Student: What surface does this binder cover? The target is a DUF4411 family protein from Alphaproteobacteria, possibly just one domain of it.

Target sequence: MKRYCVDMSGLSNPASEDVAPQDIHVSLWMRVHSLIENGDIAVTEEIYEELTHIPAPLGDCIKENKKSLLLEVDDDAWDAATYIEHATRMQDEHQKYIREFNGGGKGTVGLNDISIVALGKTLKLPVVSMEKRKALQSDRKRAIPDICDAENVTHMTFNEFLRAEGITL

Starting binder, an 83-residue minibinder: SLNPKQIAEKKLSHQDVQVLIFEVKQASKTKTEEELLKMVDEFVEFHAPDEDLTPEDNEKNIKGIKLLKELIEKFLEERRAAQ

The predicted pose of the binder on its target:
């Protein structure tokens, strides 16, 4: 059963050399690997592809668990039609912030960001990302947590995710 | 036969479906139902079963196209009712 939706930044940022490198924080990442292996994490196809580029061992864990991370159109565990309808509505409502709809460089969110929030809305699950809120500082910029707020989807940082899972090292 | 990039483009993702539906809805503000259905038909033809795709990818495409057609039909019925 899925418990979290995860954006690329929700794993790549914490795994970086400057935060919690995988070769130093071994026990933390083993707990995260278990969540992936147990099917507790949902991602979109586009985020899955991005996650496969994270250095081993996490990137290998991602590749080995593709079926545990992705939902198929006809899986009984979710309503894919509702997901598509949420994503499409959100593309329209937030279109002025979306890079792909504004000349490639003018938006501060991508289609992948909209899709992971739509997945979180559909599954009624939190979205884990390390992006920072921008709406308080700008009327023209949005990030994943701002879209979550507008959509009534819970946003979590990586540390909030660890606390929710009781991962305290 | 298709190269790896062309194969990747023919695989139907959930996001491809989302974007097409968004584009159809935007186009519906100025285009006829016939023009909208042509957009859908071109998309369906592009993602139709292909010898260069694996059976699994073709099956995924078939299921995604089925979902797309159901959502487009629902949208067009709602549009007719609103006119």
């Amino acid at each position: 059963m899925k418990r979290y939706c995860v954006d690329m930044s929700g794993l790549s940022n914490p795994a970086s050399e400057d935060v919690a490198p995988q070769d130093i924080h071994v026990s933390l990442w083993m707990r995260v690997h278990s969540l992936i292996e147990n099917g507790d994490i949902a991602v979109t196809e586009e985020i899955y592809e991005e996650l496969t580029h994270i250095p081993a061992p996490l990137g290998d864990c991602i590749k080995e668990n593709k079926k545990s991370l992705l939902l198929e159109v006809d899986d009984d565990a979710w309503d894919a039609a509702t997901y598509i309808e949420h994503a499409t509505r959100m593309q329209d409502e937030h279109q002025k912030y979306i890079r792909e709809f504004n000349g490639g460089g003018k938006g501060t969110v991508g289609l992948n960001d909209i899709s992971i929030v739509a997945l979180g809305k559909t599954l009624k699950l939190p979205v884990v990302s390390m992006e920072k809120r921008k709406a308080l500082q700008s009327d023209r910029k949005r990030a994943i947590p701002d879209i979550c707020d507008a959509e009534n989807v819970t946003h979590m940082t990586f540390n909030e995710f660890l606390r929710a899972e009781g991962i305290t090292l | 036969s298709l190269n790896p990039k062309q194969i990747a483009e023919k695989k139907l993702s959930h996001q491809d479906v989302q974007v097409l539906i968004f584009e159809v809805k935007q186009a519906s503000k100025t285009k006829t139902e016939e023009e909208l259905l042509k957009m859908v038909d071109e998309f369906v033809e592009f993602h139709a079963p292909d010898e260069d795709l694996t059976p699994e990818d073709n099956e995924k495409n078939i299921k995604g196209i089925k979902l797309l057609k159901e959502l487009i039909e629902k949208f067009l019925e709602e549009r007719r009712a609103a006119q």

Tutor: A mostly helical surface, where the target's V73, W78, A80, A81, Y83, I84 and A87 form a largely nonpolar patch bordered by acidic residues such as E45, E46, D74, E85 and D92. The binder lays its second and fourth helices across it. The structures and binding effects we discuss, however plausible, are computed rather than measured.

Student: Is the Q15->R variant predicted to bind less well than the parent sequence, our starting binder?

Tutor: Yes, far less well. Q15, on the binder's second helix, rests against target E46 and L111 and hydrogen bonds to N112 and S115. Arginine adds a salt bridge to E46 but drops the S115 bond. Nearby, binder Q18 trades its bond to target Y83 for one to Q91, while binder S13 and H14 lose theirs to E46 and E45. The longer side chain seems to unsettle its neighbours despite the complementary charge.

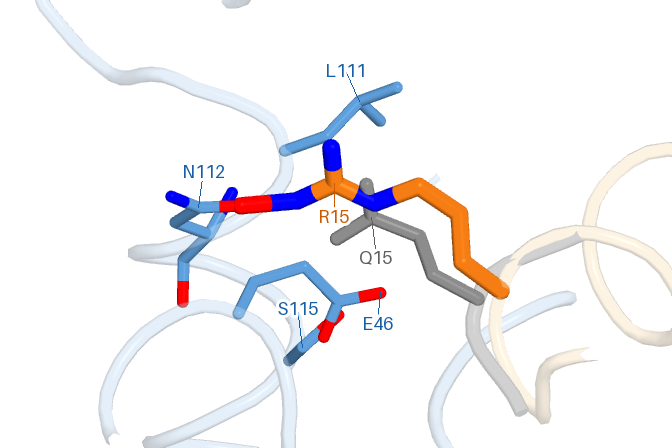
Q15->R near target E46, L111, N112 and S115, with the old side chain gray, the new one orange and target residues blue. Dashes in these pictures mark polar contacts in a single prediction; a bond that most other predictions lack is treated as absent in the text.

Student: Compare Q15->K + Q26->K with the parent sequence: which is expected to bind more tightly?

Tutor: The parent, by a wide margin. The variant has no reliable modelled placement, so its contacts are unknown. Binder Q26, further along the same helix, originally hydrogen bonds to target D92. Both lysines replace glutamines near acidic residues, which sounds attractive. Given the arginine result, I suspect position 15, but this pair cannot separate the mutations.

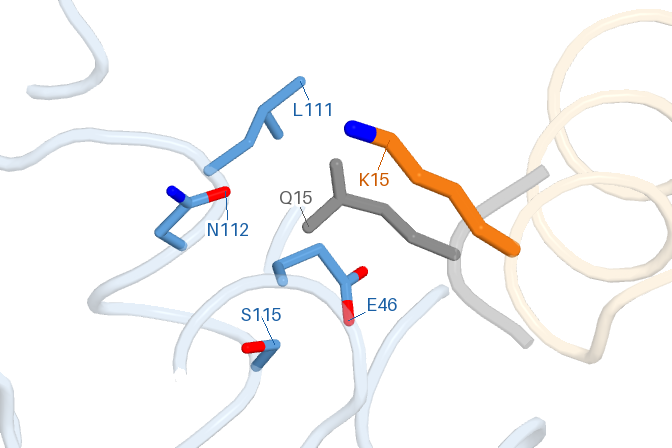
Q15->K beside target E46, L111, N112 and S115.

Student: How would you classify the predicted effect of Q18->F + F22->A on affinity: enhancing, neutral or detrimental?

Tutor: Strongly detrimental, with no dependable bound arrangement. In the parent, Q18 lies against target Y83, I84 and A87 and hydrogen bonds to Y83 and S115. One turn along, F22 covers target Q91, D92 and F101. The pair removes a polar side chain at one site and an aromatic ring at the other, and either could be responsible.

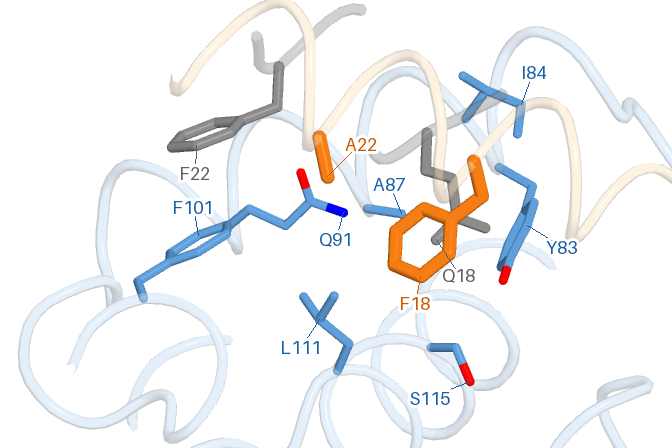
Q18->F + F22->A amid target Y83, I84, A87, Q91, F101, L111 and S115.

Student: What is V17->Y + I21->N likely to do to binding?

Tutor: Likely diminish it greatly. These second-helix positions normally touch target I84 and T88, respectively, but the variant cannot be positioned with confidence. Tyrosine may crowd the space valine occupies, or asparagine, which is polar and less comfortable in helices, may be a poor substitute for isoleucine.

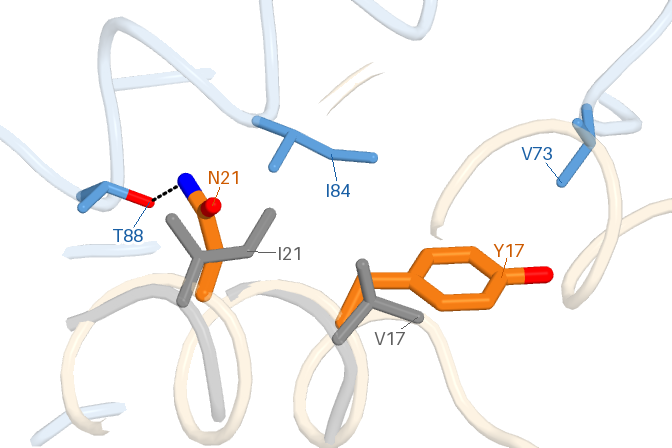
V17->Y + I21->N with target V73, I84 and T88.

Student: Is V19->Q + L71->F expected to bind less well than the parent sequence?

Tutor: Yes, much less well, and the binding geometry becomes uncertain. Binder V19 only grazes target Q91 and L111, whereas L71, on the fourth helix, sits against target I84 and E85. A rigid ring might fit badly where leucine nestles, though the new glutamine could also be at fault.

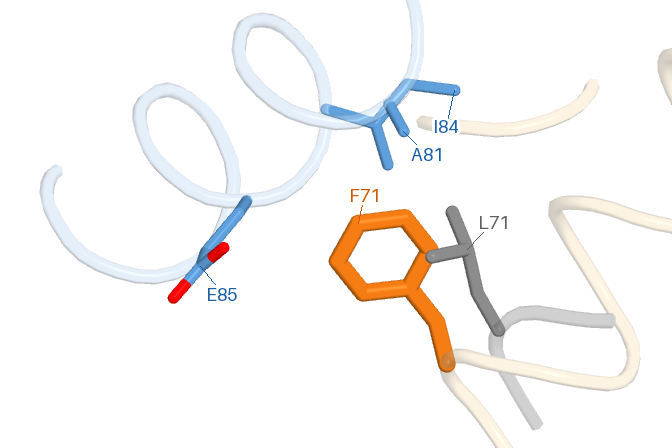
L71->F next to target A81, I84 and E85.

Student: Between L67->V and the parent sequence, which is predicted to hold the target more tightly?

Tutor: The parent, by far. L67 reaches from the fourth helix to target V73, A80 and A81. Valine touches A81 and I84 instead, and the hydrogen bonds from binder S13 to target E46 and binder Q15 to target S115 disappear. Small alanines leave a surface that a partner must reach in to cover, and valine is probably too short.

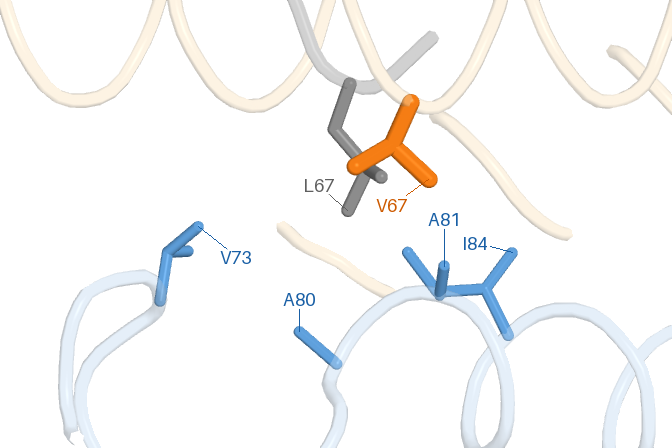
L67->V against target V73, A80, A81 and I84.

Student: Is V17->W enhancing, neutral or detrimental for computed affinity?

Tutor: Severely detrimental. Valine's contact with target I84 gives way to a complex with no trustworthy geometry. Since this is a single mutation, position 17 is responsible. Tryptophan is probably too bulky and rigid here, which makes tyrosine a plausible culprit in the earlier pair.

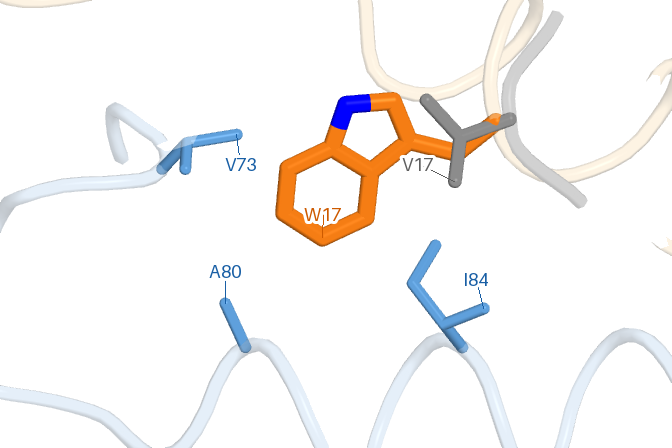
V17->W beside target V73, A80 and I84.

Student: What should we expect L67->P to do to binding?

Tutor: Weaken it sharply, and no convincing complex emerges. Proline lacks leucine's reach toward target V73, A80 and A81. It also has no backbone amide hydrogen, so it may distort the fourth helix as well as leave that patch uncovered.

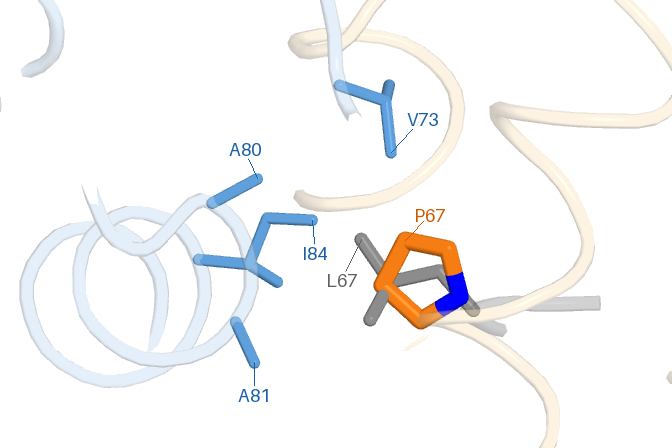
L67->P near target V73, A80, A81 and I84.

Student: Does K60->L bind less well than the parent sequence in the predictions?

Tutor: Yes, plainly less well. K60, on the fourth helix, forms a salt bridge with target E45, while leucine merely leans against target E72. Binder H14 also loses its backbone bond to E45 and its contact with V73. New contacts elsewhere, including binder S13 bonding to E45 in place of E46, apparently don't compensate. This acidic edge seems to suit lysine better than a hydrocarbon.

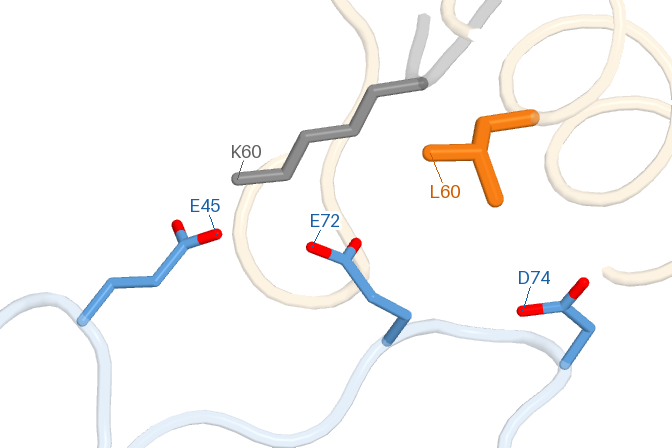
K60->L among target E45, E72 and D74.

Student: Compare F22->N with the parent sequence: which should bind more tightly?

Tutor: The parent is predicted to, by a long way, and the variant finds no well-defined position. Phenylalanine offers a broad face to target Q91, D92 and F101. Asparagine could in principle hydrogen bond to the polar ones, but it probably cannot replace that nonpolar coverage.

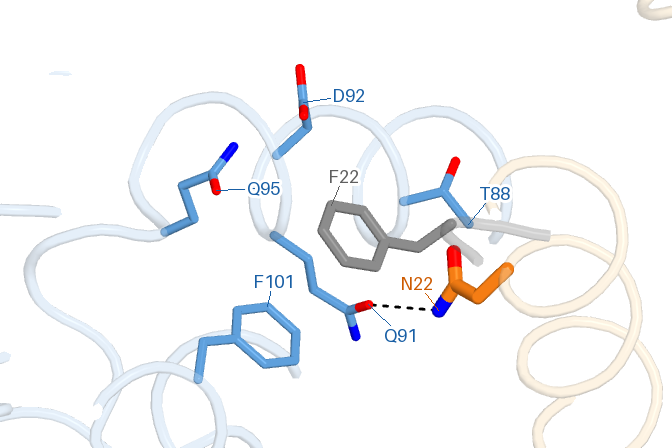
F22->N facing target T88, Q91, D92, Q95 and F101.

Student: How do the predictions classify Q18->F: enhancing, neutral or detrimental?

Tutor: Strongly enhancing, so this variant becomes the parent sequence. Phenylalanine keeps glutamine's contacts with target Y83, I84 and A87, lies against Q91 and S115 too, and gains a backbone hydrogen bond to Q91. The original bonds to Y83 and S115 vanish, as do those from binder Q15 to target N112 and S115, along with binder H14's contact with V73. Filling this partly nonpolar site seems worth more than all of them. It also points to F22->A as the damaging half of the earlier pair.

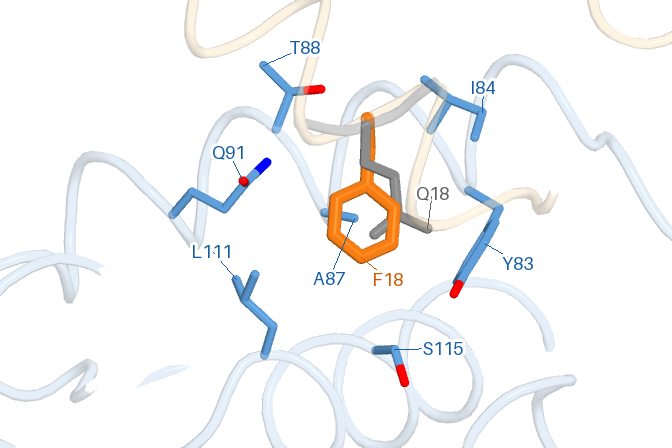
Q18->F surrounded by target Y83, I84, A87, T88, Q91, L111 and S115.

Student: With F18 in place, what is F22->R likely to do?

Tutor: Likely diminish binding drastically, leaving no credible placement. Arginine is large and might have paired with target D92, but it gives up the ring that meets Q91 and F101. Together with alanine and asparagine, this suggests that position 22 needs a broad hydrophobic surface.

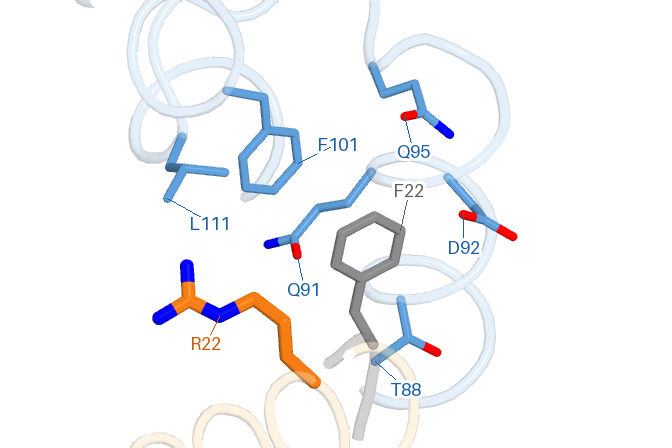
F22->R with target T88, Q91, D92, Q95, F101 and L111.

Student: Is V17->M + I21->Y predicted to bind less well than the parent sequence?

Tutor: No, it binds better in the predictions, and both mutations carry forward. Methionine keeps valine's contact with target I84 and extends to V73, perhaps because a flexible chain fits where tryptophan's rings cannot. Tyrosine retains isoleucine's contact with target T88, spreads over I84 and E85, and hydrogen bonds to E85. Binder F18 also gains a backbone bond to T88. This variant alone cannot tell us which mutation earns the gain.

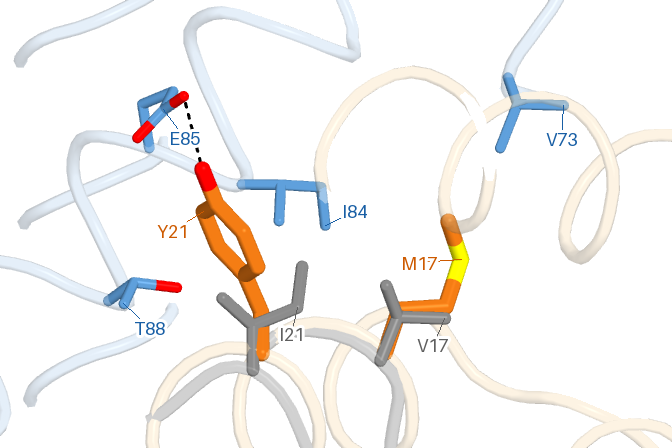
V17->M + I21->Y alongside target V73, I84, E85 and T88.

Student: Which is modelled to bind more tightly, Y21->T or the new parent sequence?

Tutor: Neither; they look equivalent, and the parent keeps Y21. Threonine touches only target T88, giving up I84 and E85. Binder M17 loses V73, F18 loses its bond to T88, and binder K74 replaces K25 as the salt-bridge partner of target E85. The contacts don't explain why so much change costs so little. Tyrosine appears dispensable, which hints that M17 matters more in the preceding gain, without proving it.

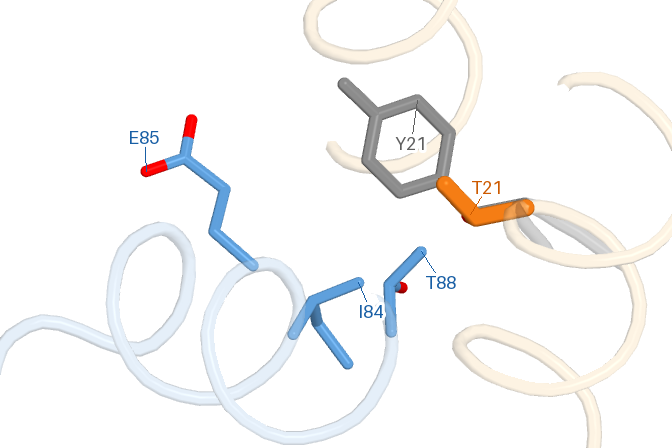
Y21->T near target I84, E85 and T88.

Student: Classify the expected effect of M17->F + Y21->R: enhancing, neutral or detrimental?

Tutor: Very detrimental, with the bound arrangement left unresolved. The pair replaces methionine against target V73 and I84, and tyrosine against I84, E85 and T88. Every variant with an aromatic residue at binder position 17 has fared badly, so I suspect phenylalanine, although arginine is not cleared.

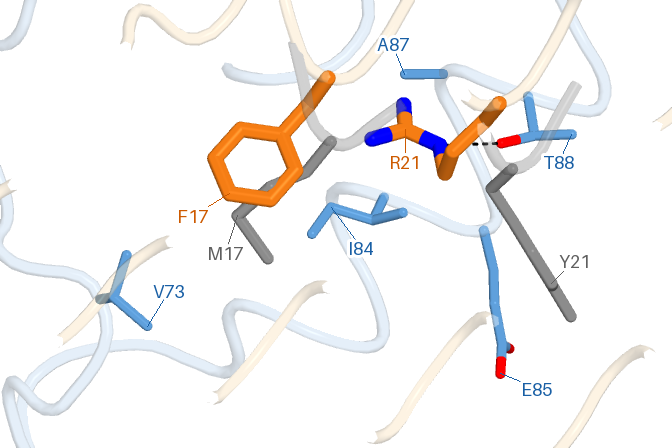
M17->F + Y21->R amid target V73, I84, E85, A87 and T88.

Student: What is G64->L likely to do to binding?

Tutor: Likely diminish it. G64, on the fourth helix, only brushes target V73. Leucine makes firm contact there, as does binder K63, and binder K60 regains a salt bridge to target E45. However, M17 loses both V73 and I84, and F18 loses its backbone bond to T88. Leucine seems to compete for the space methionine uses.

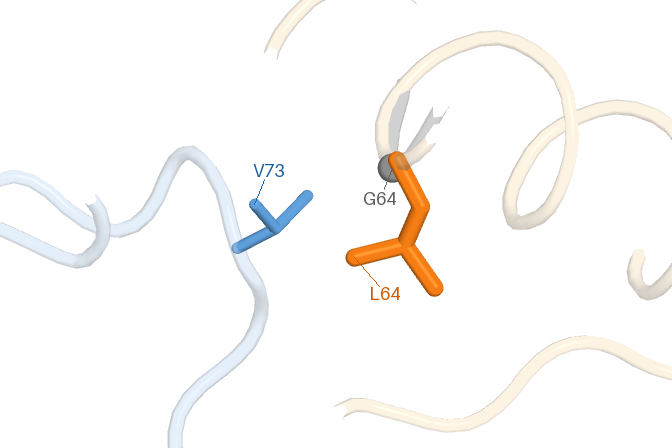
G64->L beside target V73.

Student: Is Q26->K expected to bind less well than the parent sequence?

Tutor: No, about as well, and the parent stays unchanged. In this background, Q26 just skims target D92 and Q95, and lysine makes no lasting contact. An exposed charge at the rim apparently contributes little. That supports blaming Q15->K in the earlier pair, though the parent has changed since then.

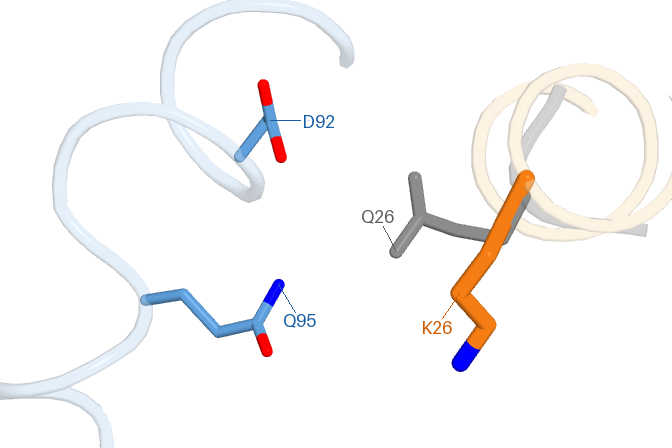
Q26->K near target D92 and Q95.

Student: Which design comes out best overall?

Tutor: The one carrying V17->M + Q18->F + I21->Y. It is predicted to bind far better than the starting binder, with a confidently modelled interface.

Final binder: SLNPKQIAEKKLSHQDMFVLYFEVKQASKTKTEEELLKMVDEFVEFHAPDEDLTPEDNEKNIKGIKLLKELIEKFLEERRAAQ

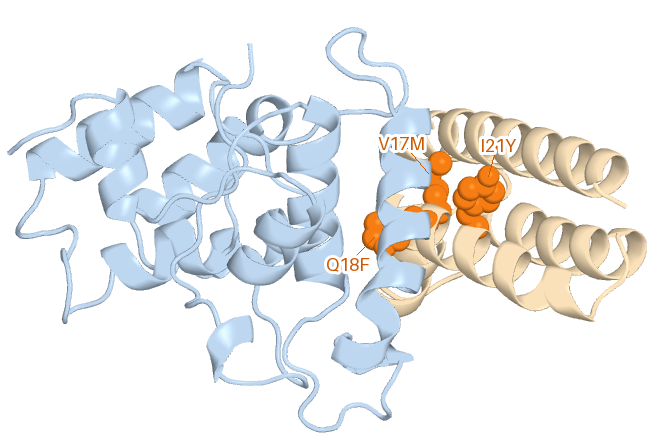
The whole final complex, with the target pale blue, the binder pale orange and side chains that differ from the start as orange spheres.

Student: So what does this target want from a binder?

Tutor: The predictions favor well-fitted hydrophobic side chains along the target helix running from A80 to D92. On the binder's second helix, that means phenylalanine at 18 against Y83, I84 and A87, and phenylalanine at 22 reaching F101. Position 17 appears to suit flexible methionine, while 21 accepts either tyrosine or threonine. On the fourth helix, they favor keeping leucine at 67 over V73, A80 and A81 and, less certainly, at 71.

Around that core, the best design retains H14 against target V73, W78 and Y83, neutral Q15 beside E46 and L111, and lysines at 25 and 63 paired with E85 and D74, though H14 and those lysines are never varied. Lysine is also preferred to leucine at 60, at least in the starting binder.

The predictions argue against aromatic rings at 17, small or charged replacements at 22, valine or proline at 67, and leucine's bulk at 64. Nor do they favor adding positive charge simply because the target is acidic: it hurts at 15 and gains nothing at 26.